Researcher: The target is protein mmf1 from Dothideomycetes, or possibly one domain of it. The binder is an antibody Fv with heavy (HC) and light (LC) chains, each numbered sequentially.

Target: MIEGTVQDRTKQILQNLASVLEAAGSDMSRVIKVNIFLTDMGDFGAMNEVYDTFFTAPKPARTCVAVKSLPLGTDVEIECIASTDSPKL

Starting design: VH: EVQLQQSGPELVKPGASVKISCKASGYTFDIVFAHWVKQSHGKSLEWVGYTFIQNGKTGYNQKFKSKATLTLDNSSRTAYMELRSLTSEDSAVYYCVRQDYDDYNNNYIYWGQGTTLTVSS VL: DIKMTQSPSSMYASLGERVTITCKASQGLYKALSWFQQKPGKSPKTLIYRISNLMDGVPSRFSGSGSGQDYSLTISSLEYEDMGIYYCLQSLGKALTFGAGTKLELK

Where does it sit?

Modeller: Mainly along the target helix spanning M41 to T53. HC covers the hydrophobic M41 and F44, while LC faces the acidic D40, D43, E49 and D52. All structures and binding effects here come from computation, not experiment.

Researcher: LC L92 rests against target A46 and E49, with a backbone-to-backbone hydrogen bond to A46. Would L92T disrupt binding?

Modeller: Yes, predicted binding is severely disrupted. The mutant has no reliable docked position. Threonine is shorter and more polar, so it probably cannot replace leucine's packing against the helix.

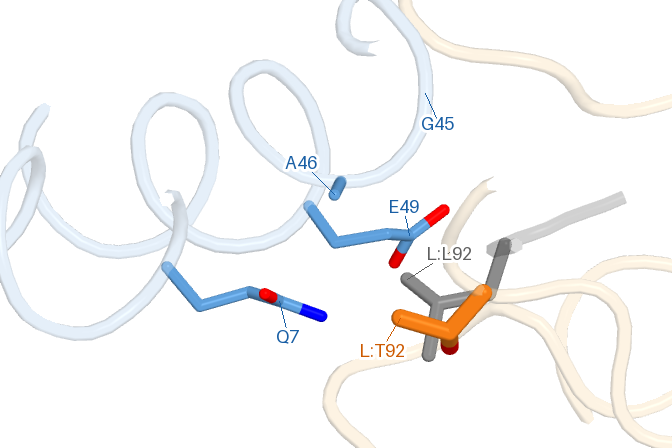
LC L92T near target Q7, G45, A46 and E49, with the old side chain gray, the new one orange and target residues blue. Only one of the repeated predictions is pictured each time, with dashes for its possible hydrogen bonds; the description keeps to bonds found in a majority of the models.

Researcher: Is LC L92Q, at that same contact, an improvement or a regression?

Modeller: A large predicted regression, again without a dependable placement. Glutamine has the length that threonine lacks, which suggests that hydrophobic surface matters here.

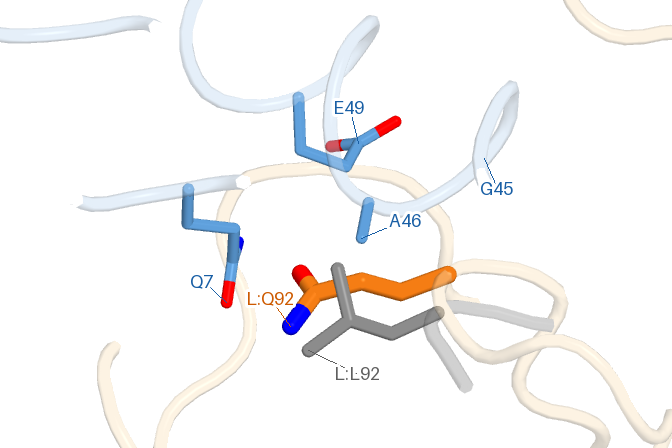
LC L92Q beside target Q7, G45, A46 and E49.

Researcher: HC F33 lies against target M41 and F44. Is F33L a gain or a loss?

Modeller: Seemingly a loss, as modelled. Leucine only grazes target M41 and G42 and gives up F44. The broad ring probably fills this hydrophobic patch better.

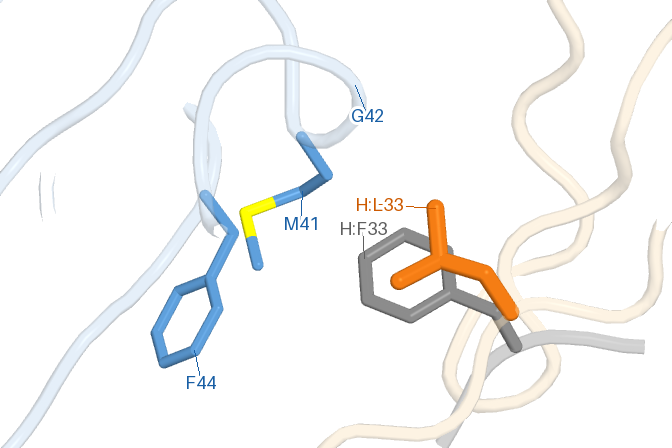
HC F33L with target M41, G42 and F44.

Researcher: LC L29 just brushes target E49. Is L29I likely to hurt the interaction?

Modeller: No, the predicted interaction stays about the same. Isoleucine makes the same faint contact and preserves the size and hydrophobicity, so we keep leucine.

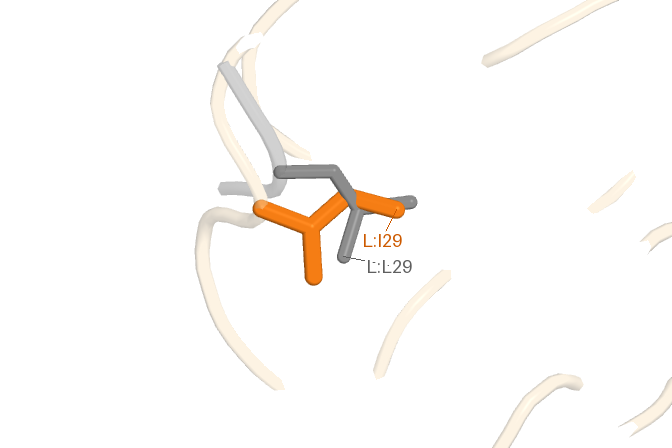
LC L29I, with no target residue close enough to draw.

Researcher: HC T28 has no consistent target contact. True or false: T28I would outperform the current lead.

Modeller: False, they roughly tie in the predictions. Isoleucine doesn't engage the target either, so its extra hydrophobic surface presumably goes unused.

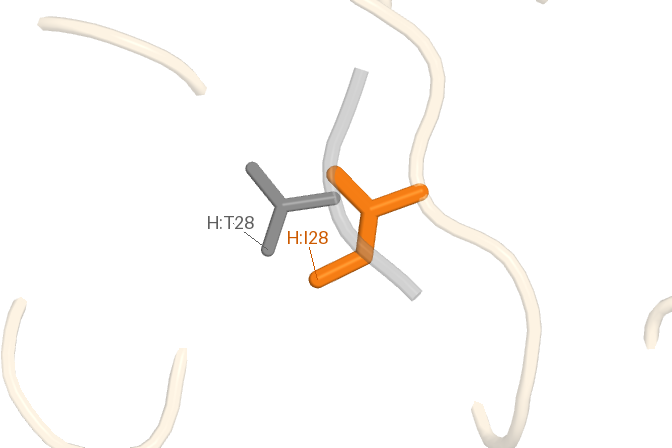
HC T28I, with no target residue within drawing range.

Researcher: LC A32 sits against target E49. Would A32D disrupt binding?

Modeller: Yes, heavily, according to the model, which finds no convincing complex. Aspartate likely crowds the spot and puts a negative charge beside the target's glutamate.

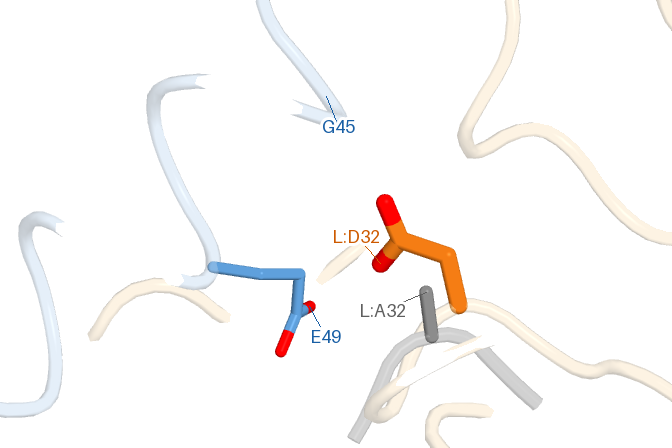
LC A32D next to target G45 and E49.

Researcher: LC K31 hydrogen-bonds to target E49 through its backbone. Is K31P an improvement or a regression?

Modeller: A steep predicted regression, with the docking left uncertain. Proline has no backbone NH to donate and restricts the loop's shape, either of which could undo that bond.

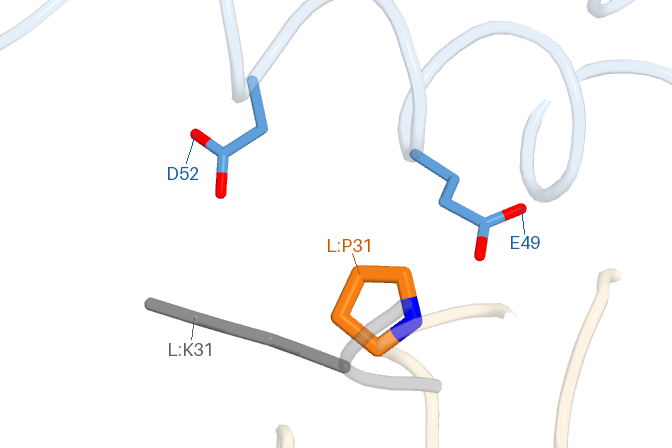
LC K31P near target E49 and D52.

Researcher: HC Y104 makes only glancing contact with target K59. Is Y104D a gain or a loss?

Modeller: A predicted gain, and it becomes the current lead. Aspartate hydrogen-bonds to the backbone of target K59. A short acceptor seems to suit this exposed loop better than a loosely placed ring. The modelled bond is to the main chain, so it isn't a salt bridge with the lysine.

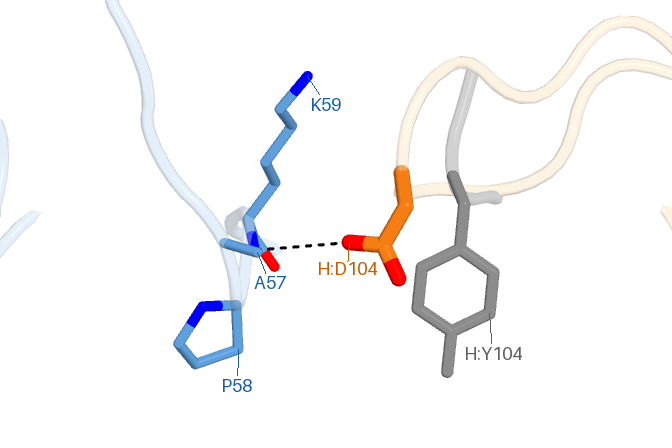
HC Y104D alongside target A57, P58 and K59.

Researcher: LC L92 still has its packing on target A46 and E49 and its backbone bond to A46. Is L92Y likely to hurt?

Modeller: No, it is predicted to help, and it joins HC Y104D in the current lead. Tyrosine keeps those contacts and reaches target Q7, adding packing and a hydrogen bond. Elsewhere, HC I31 meets target R62, and HC D103 touches target A61 and bonds to the R62 backbone, while LC Y30 leaves target V50. The ring plausibly provides the hydrophobic bulk that threonine and glutamine lack, with a polar tip besides.

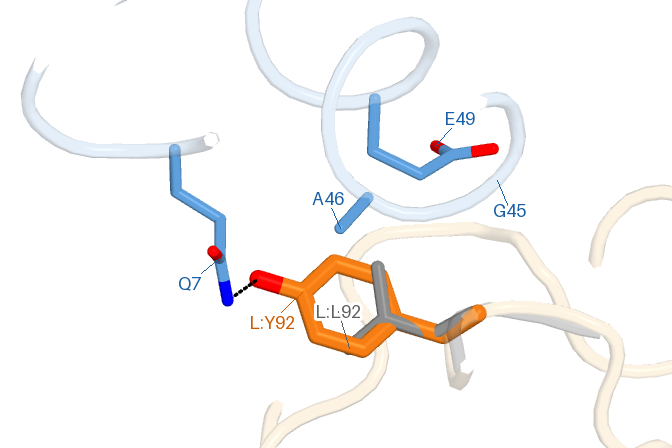
LC L92Y among target Q7, G45, A46 and E49.

Researcher: HC D104 now bonds to the target K59 backbone. True or false: D104F would outperform the current lead.

Modeller: False, it is expected to underperform badly. Phenylalanine scarcely reaches K59, and HC D102 and D103 lose their hydrogen bonds to target R62. Both aromatic residues trail aspartate, whose bond may steady this whole stretch of the loop.

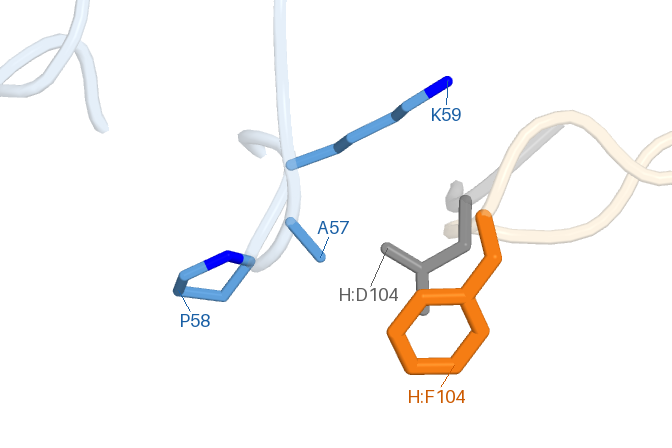
HC D104F alongside target A57, P58 and K59.

Researcher: HC I31 nestles against target F44, R62 and C64. Would I31D disrupt binding?

Modeller: Yes, the predicted disruption is large. Aspartate keeps touching F44 and forms a salt bridge with R62, but loses C64. HC D102 and D103 also lose their bonds to target R62, and D103 leaves target A61. A new charge pair apparently cannot repay the cost of placing a carboxylate against a hydrophobic patch.

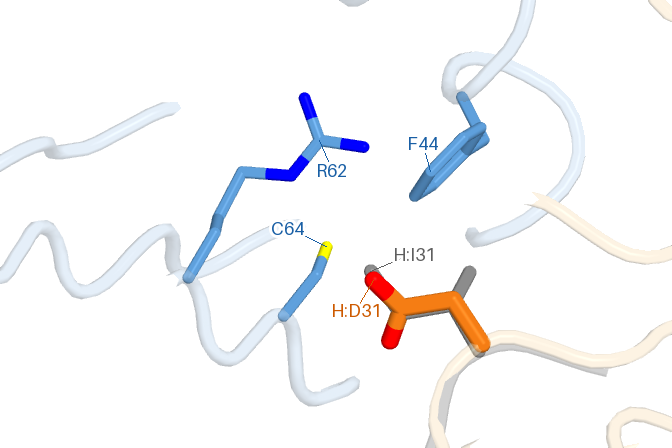
HC I31D with target F44, R62 and C64.

Researcher: Back to LC L29 and its faint contact with target E49. Is L29D an improvement or a regression?

Modeller: A major predicted regression, with no trustworthy binding arrangement. So slight a contact doesn't explain that. Since isoleucine is tolerated, this position may need a hydrophobic side chain to support its own loop.

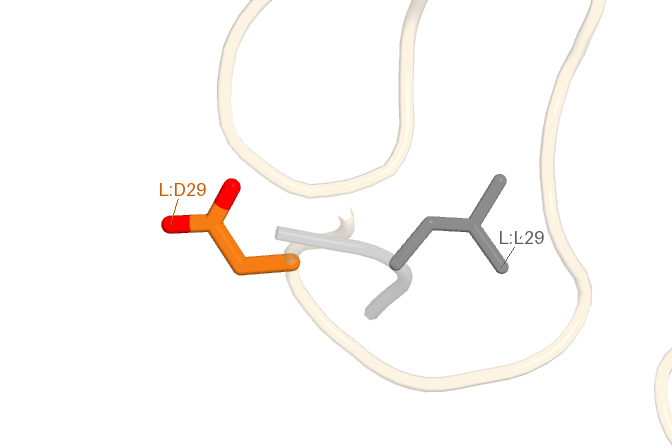
LC L29D laid onto the earlier design's pose, with no target residue near enough to draw.

Researcher: LC Y30 leans on target E49 and T53. Is Y30R a gain or a loss?

Modeller: A gain in the predictions, so the current lead now carries HC Y104D + LC L92Y + LC Y30R. Arginine retains both contacts, extends to target D52, and forms salt bridges with E49 and D52. Its long stem can stand in for the ring's packing, while its positive tip likely complements this acidic face.

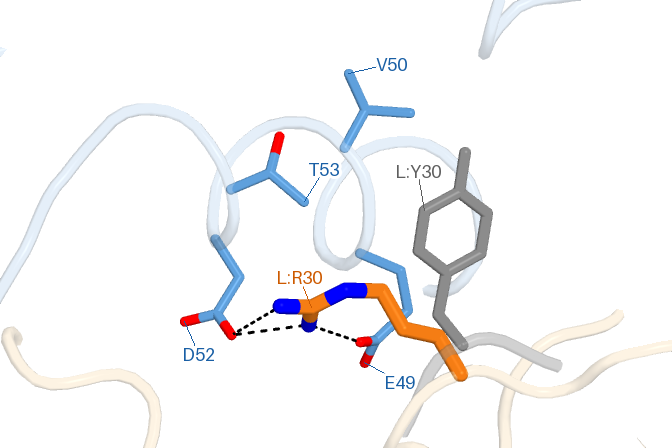
LC Y30R facing target E49, V50, D52 and T53.

Researcher: In this lead, HC I31 still contacts target F44, R62 and C64. Is I31D likely to hurt here?

Modeller: Yes, the model expects it to hurt greatly, and this time cannot settle on a docked position. Poor results in both backgrounds strengthen the case for hydrophobic packing here.

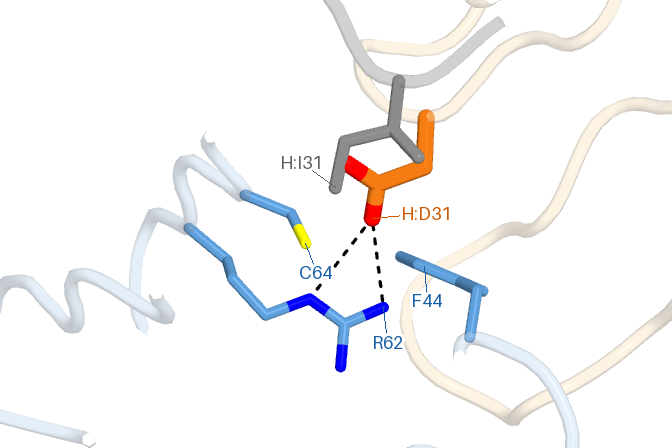
HC I31D beside target F44, R62 and C64.

Researcher: HC N55 hydrogen-bonds to the backbone of target A66. True or false: N55D would outperform the current lead.

Modeller: False, the predictions put them about level, and asparagine stays. Aspartate only skims A66. HC F52 also loses target A66, and HC Q54 loses its bonds to the backbone of target C64 and A66. That these losses cost so little suggests this edge of the interface is secondary.

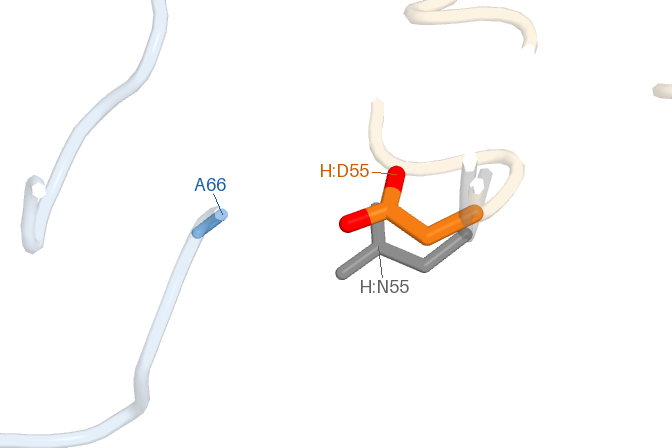
HC N55D near target A66.

Researcher: LC S91 lightly touches target G45. Would S91G disrupt binding?

Modeller: Yes, predicted binding is weaker. Glycine keeps the light touch, but HC Q54 loses its bonds to target C64 and A66, and HC D102 its bond to target R62. The local contact doesn't explain this, though glycine's flexibility might loosen the loop and shift the fit.

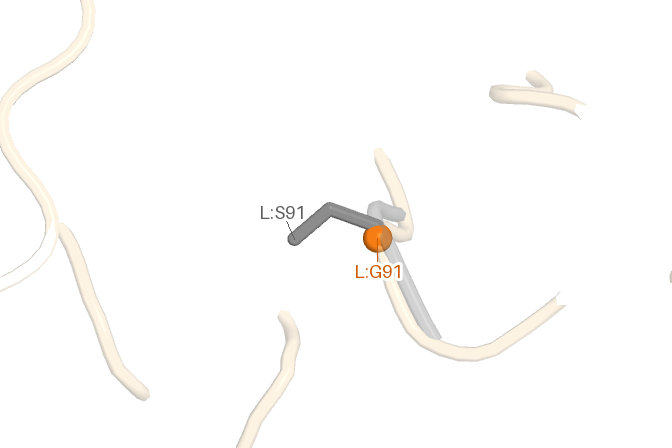
LC S91G, with no target residue close enough to show.

Researcher: LC K94 forms salt bridges with target D40 and D43 and lies over G42. Is K94G an improvement or a regression?

Modeller: A large regression in modelled binding. Both bridges vanish, leaving a trace of contact with G42. LC R30 also loses its bridge to target E49, and HC Q54 its bonds to target C64 and A66. The lysine probably anchors the binder at this acidic end of the helix.

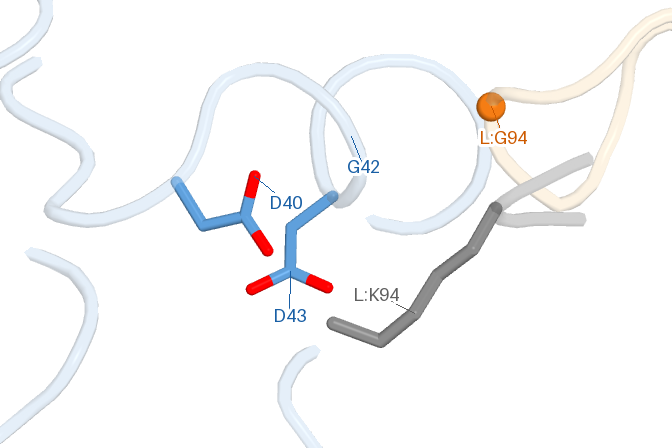
LC K94G with target D40, G42 and D43.

Researcher: HC D102 uses its backbone to hydrogen-bond to target R62. Is D102Y a gain or a loss?

Modeller: A heavy predicted loss. Tyrosine holds no lasting target contact. HC Y101 picks up target N48, but HC F52 leaves target A66 and HC Q54 loses its bonds to target C64 and A66. Because the original bond comes from the backbone, aspartate's side chain may matter by shaping the loop.

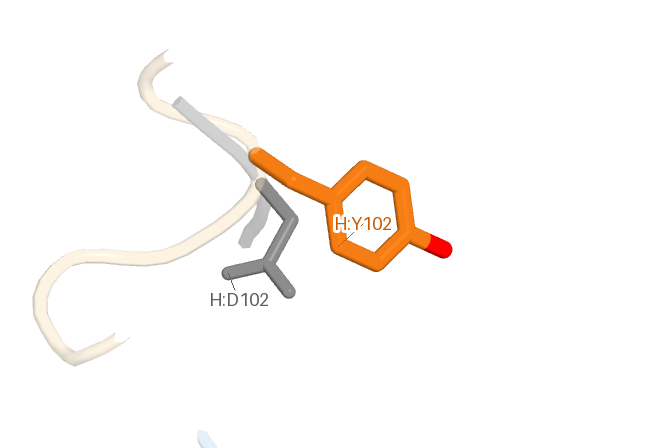
HC D102Y, with no target residue near enough to show.

Researcher: Which design is best overall?

Modeller: HC Y104D + LC L92Y + LC Y30R, which has a confidently modelled interface and is predicted to bind far better than the start.

Final design: VH: EVQLQQSGPELVKPGASVKISCKASGYTFDIVFAHWVKQSHGKSLEWVGYTFIQNGKTGYNQKFKSKATLTLDNSSRTAYMELRSLTSEDSAVYYCVRQDYDDDNNNYIYWGQGTTLTVSS VL: DIKMTQSPSSMYASLGERVTITCKASQGLRKALSWFQQKPGKSPKTLIYRISNLMDGVPSRFSGSGSGQDYSLTISSLEYEDMGIYYCLQSYGKALTFGAGTKLELK

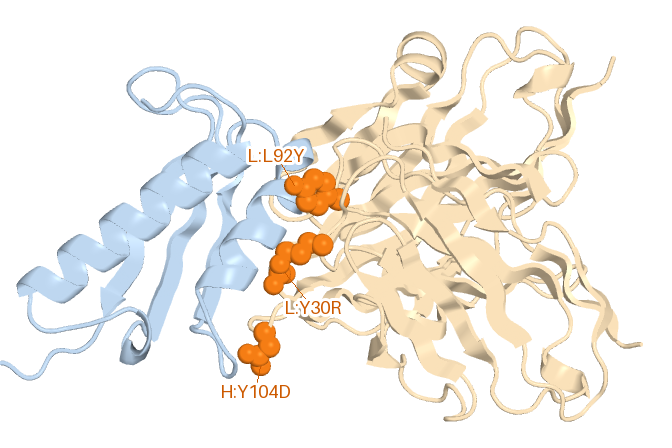
The final complex, target pale blue and binder pale orange, with side chains that differ from the start as orange spheres.

Researcher: What does this target want from a binder?

Modeller: The predictions favor positive charge facing the acidic helix: LC K94 at target D40 and D43, and LC R30 at target E49 and D52. LC R50 bridges that second pair too, though no mutant probes it. Near target E49, they also favor the small LC A32 and the backbone bond from LC K31.

They favor hydrophobic packing around target M41 and F44, with a ring at HC 33 and isoleucine at HC 31. LC 92 does best with a large, mostly hydrophobic residue against target A46 and E49, particularly a tyrosine that reaches target Q7. Along target K59 to R62, they favor aspartates at HC 102 and 104, in a loop that engages through hydrogen bonds.

They disfavor acids at HC 31, LC 29 and LC 32, aromatic rings at HC 102 and 104, threonine or glutamine at LC 92, proline at LC 31, and glycine at LC 91 and 94. Even a residue with little target contact may be holding a binding loop in shape.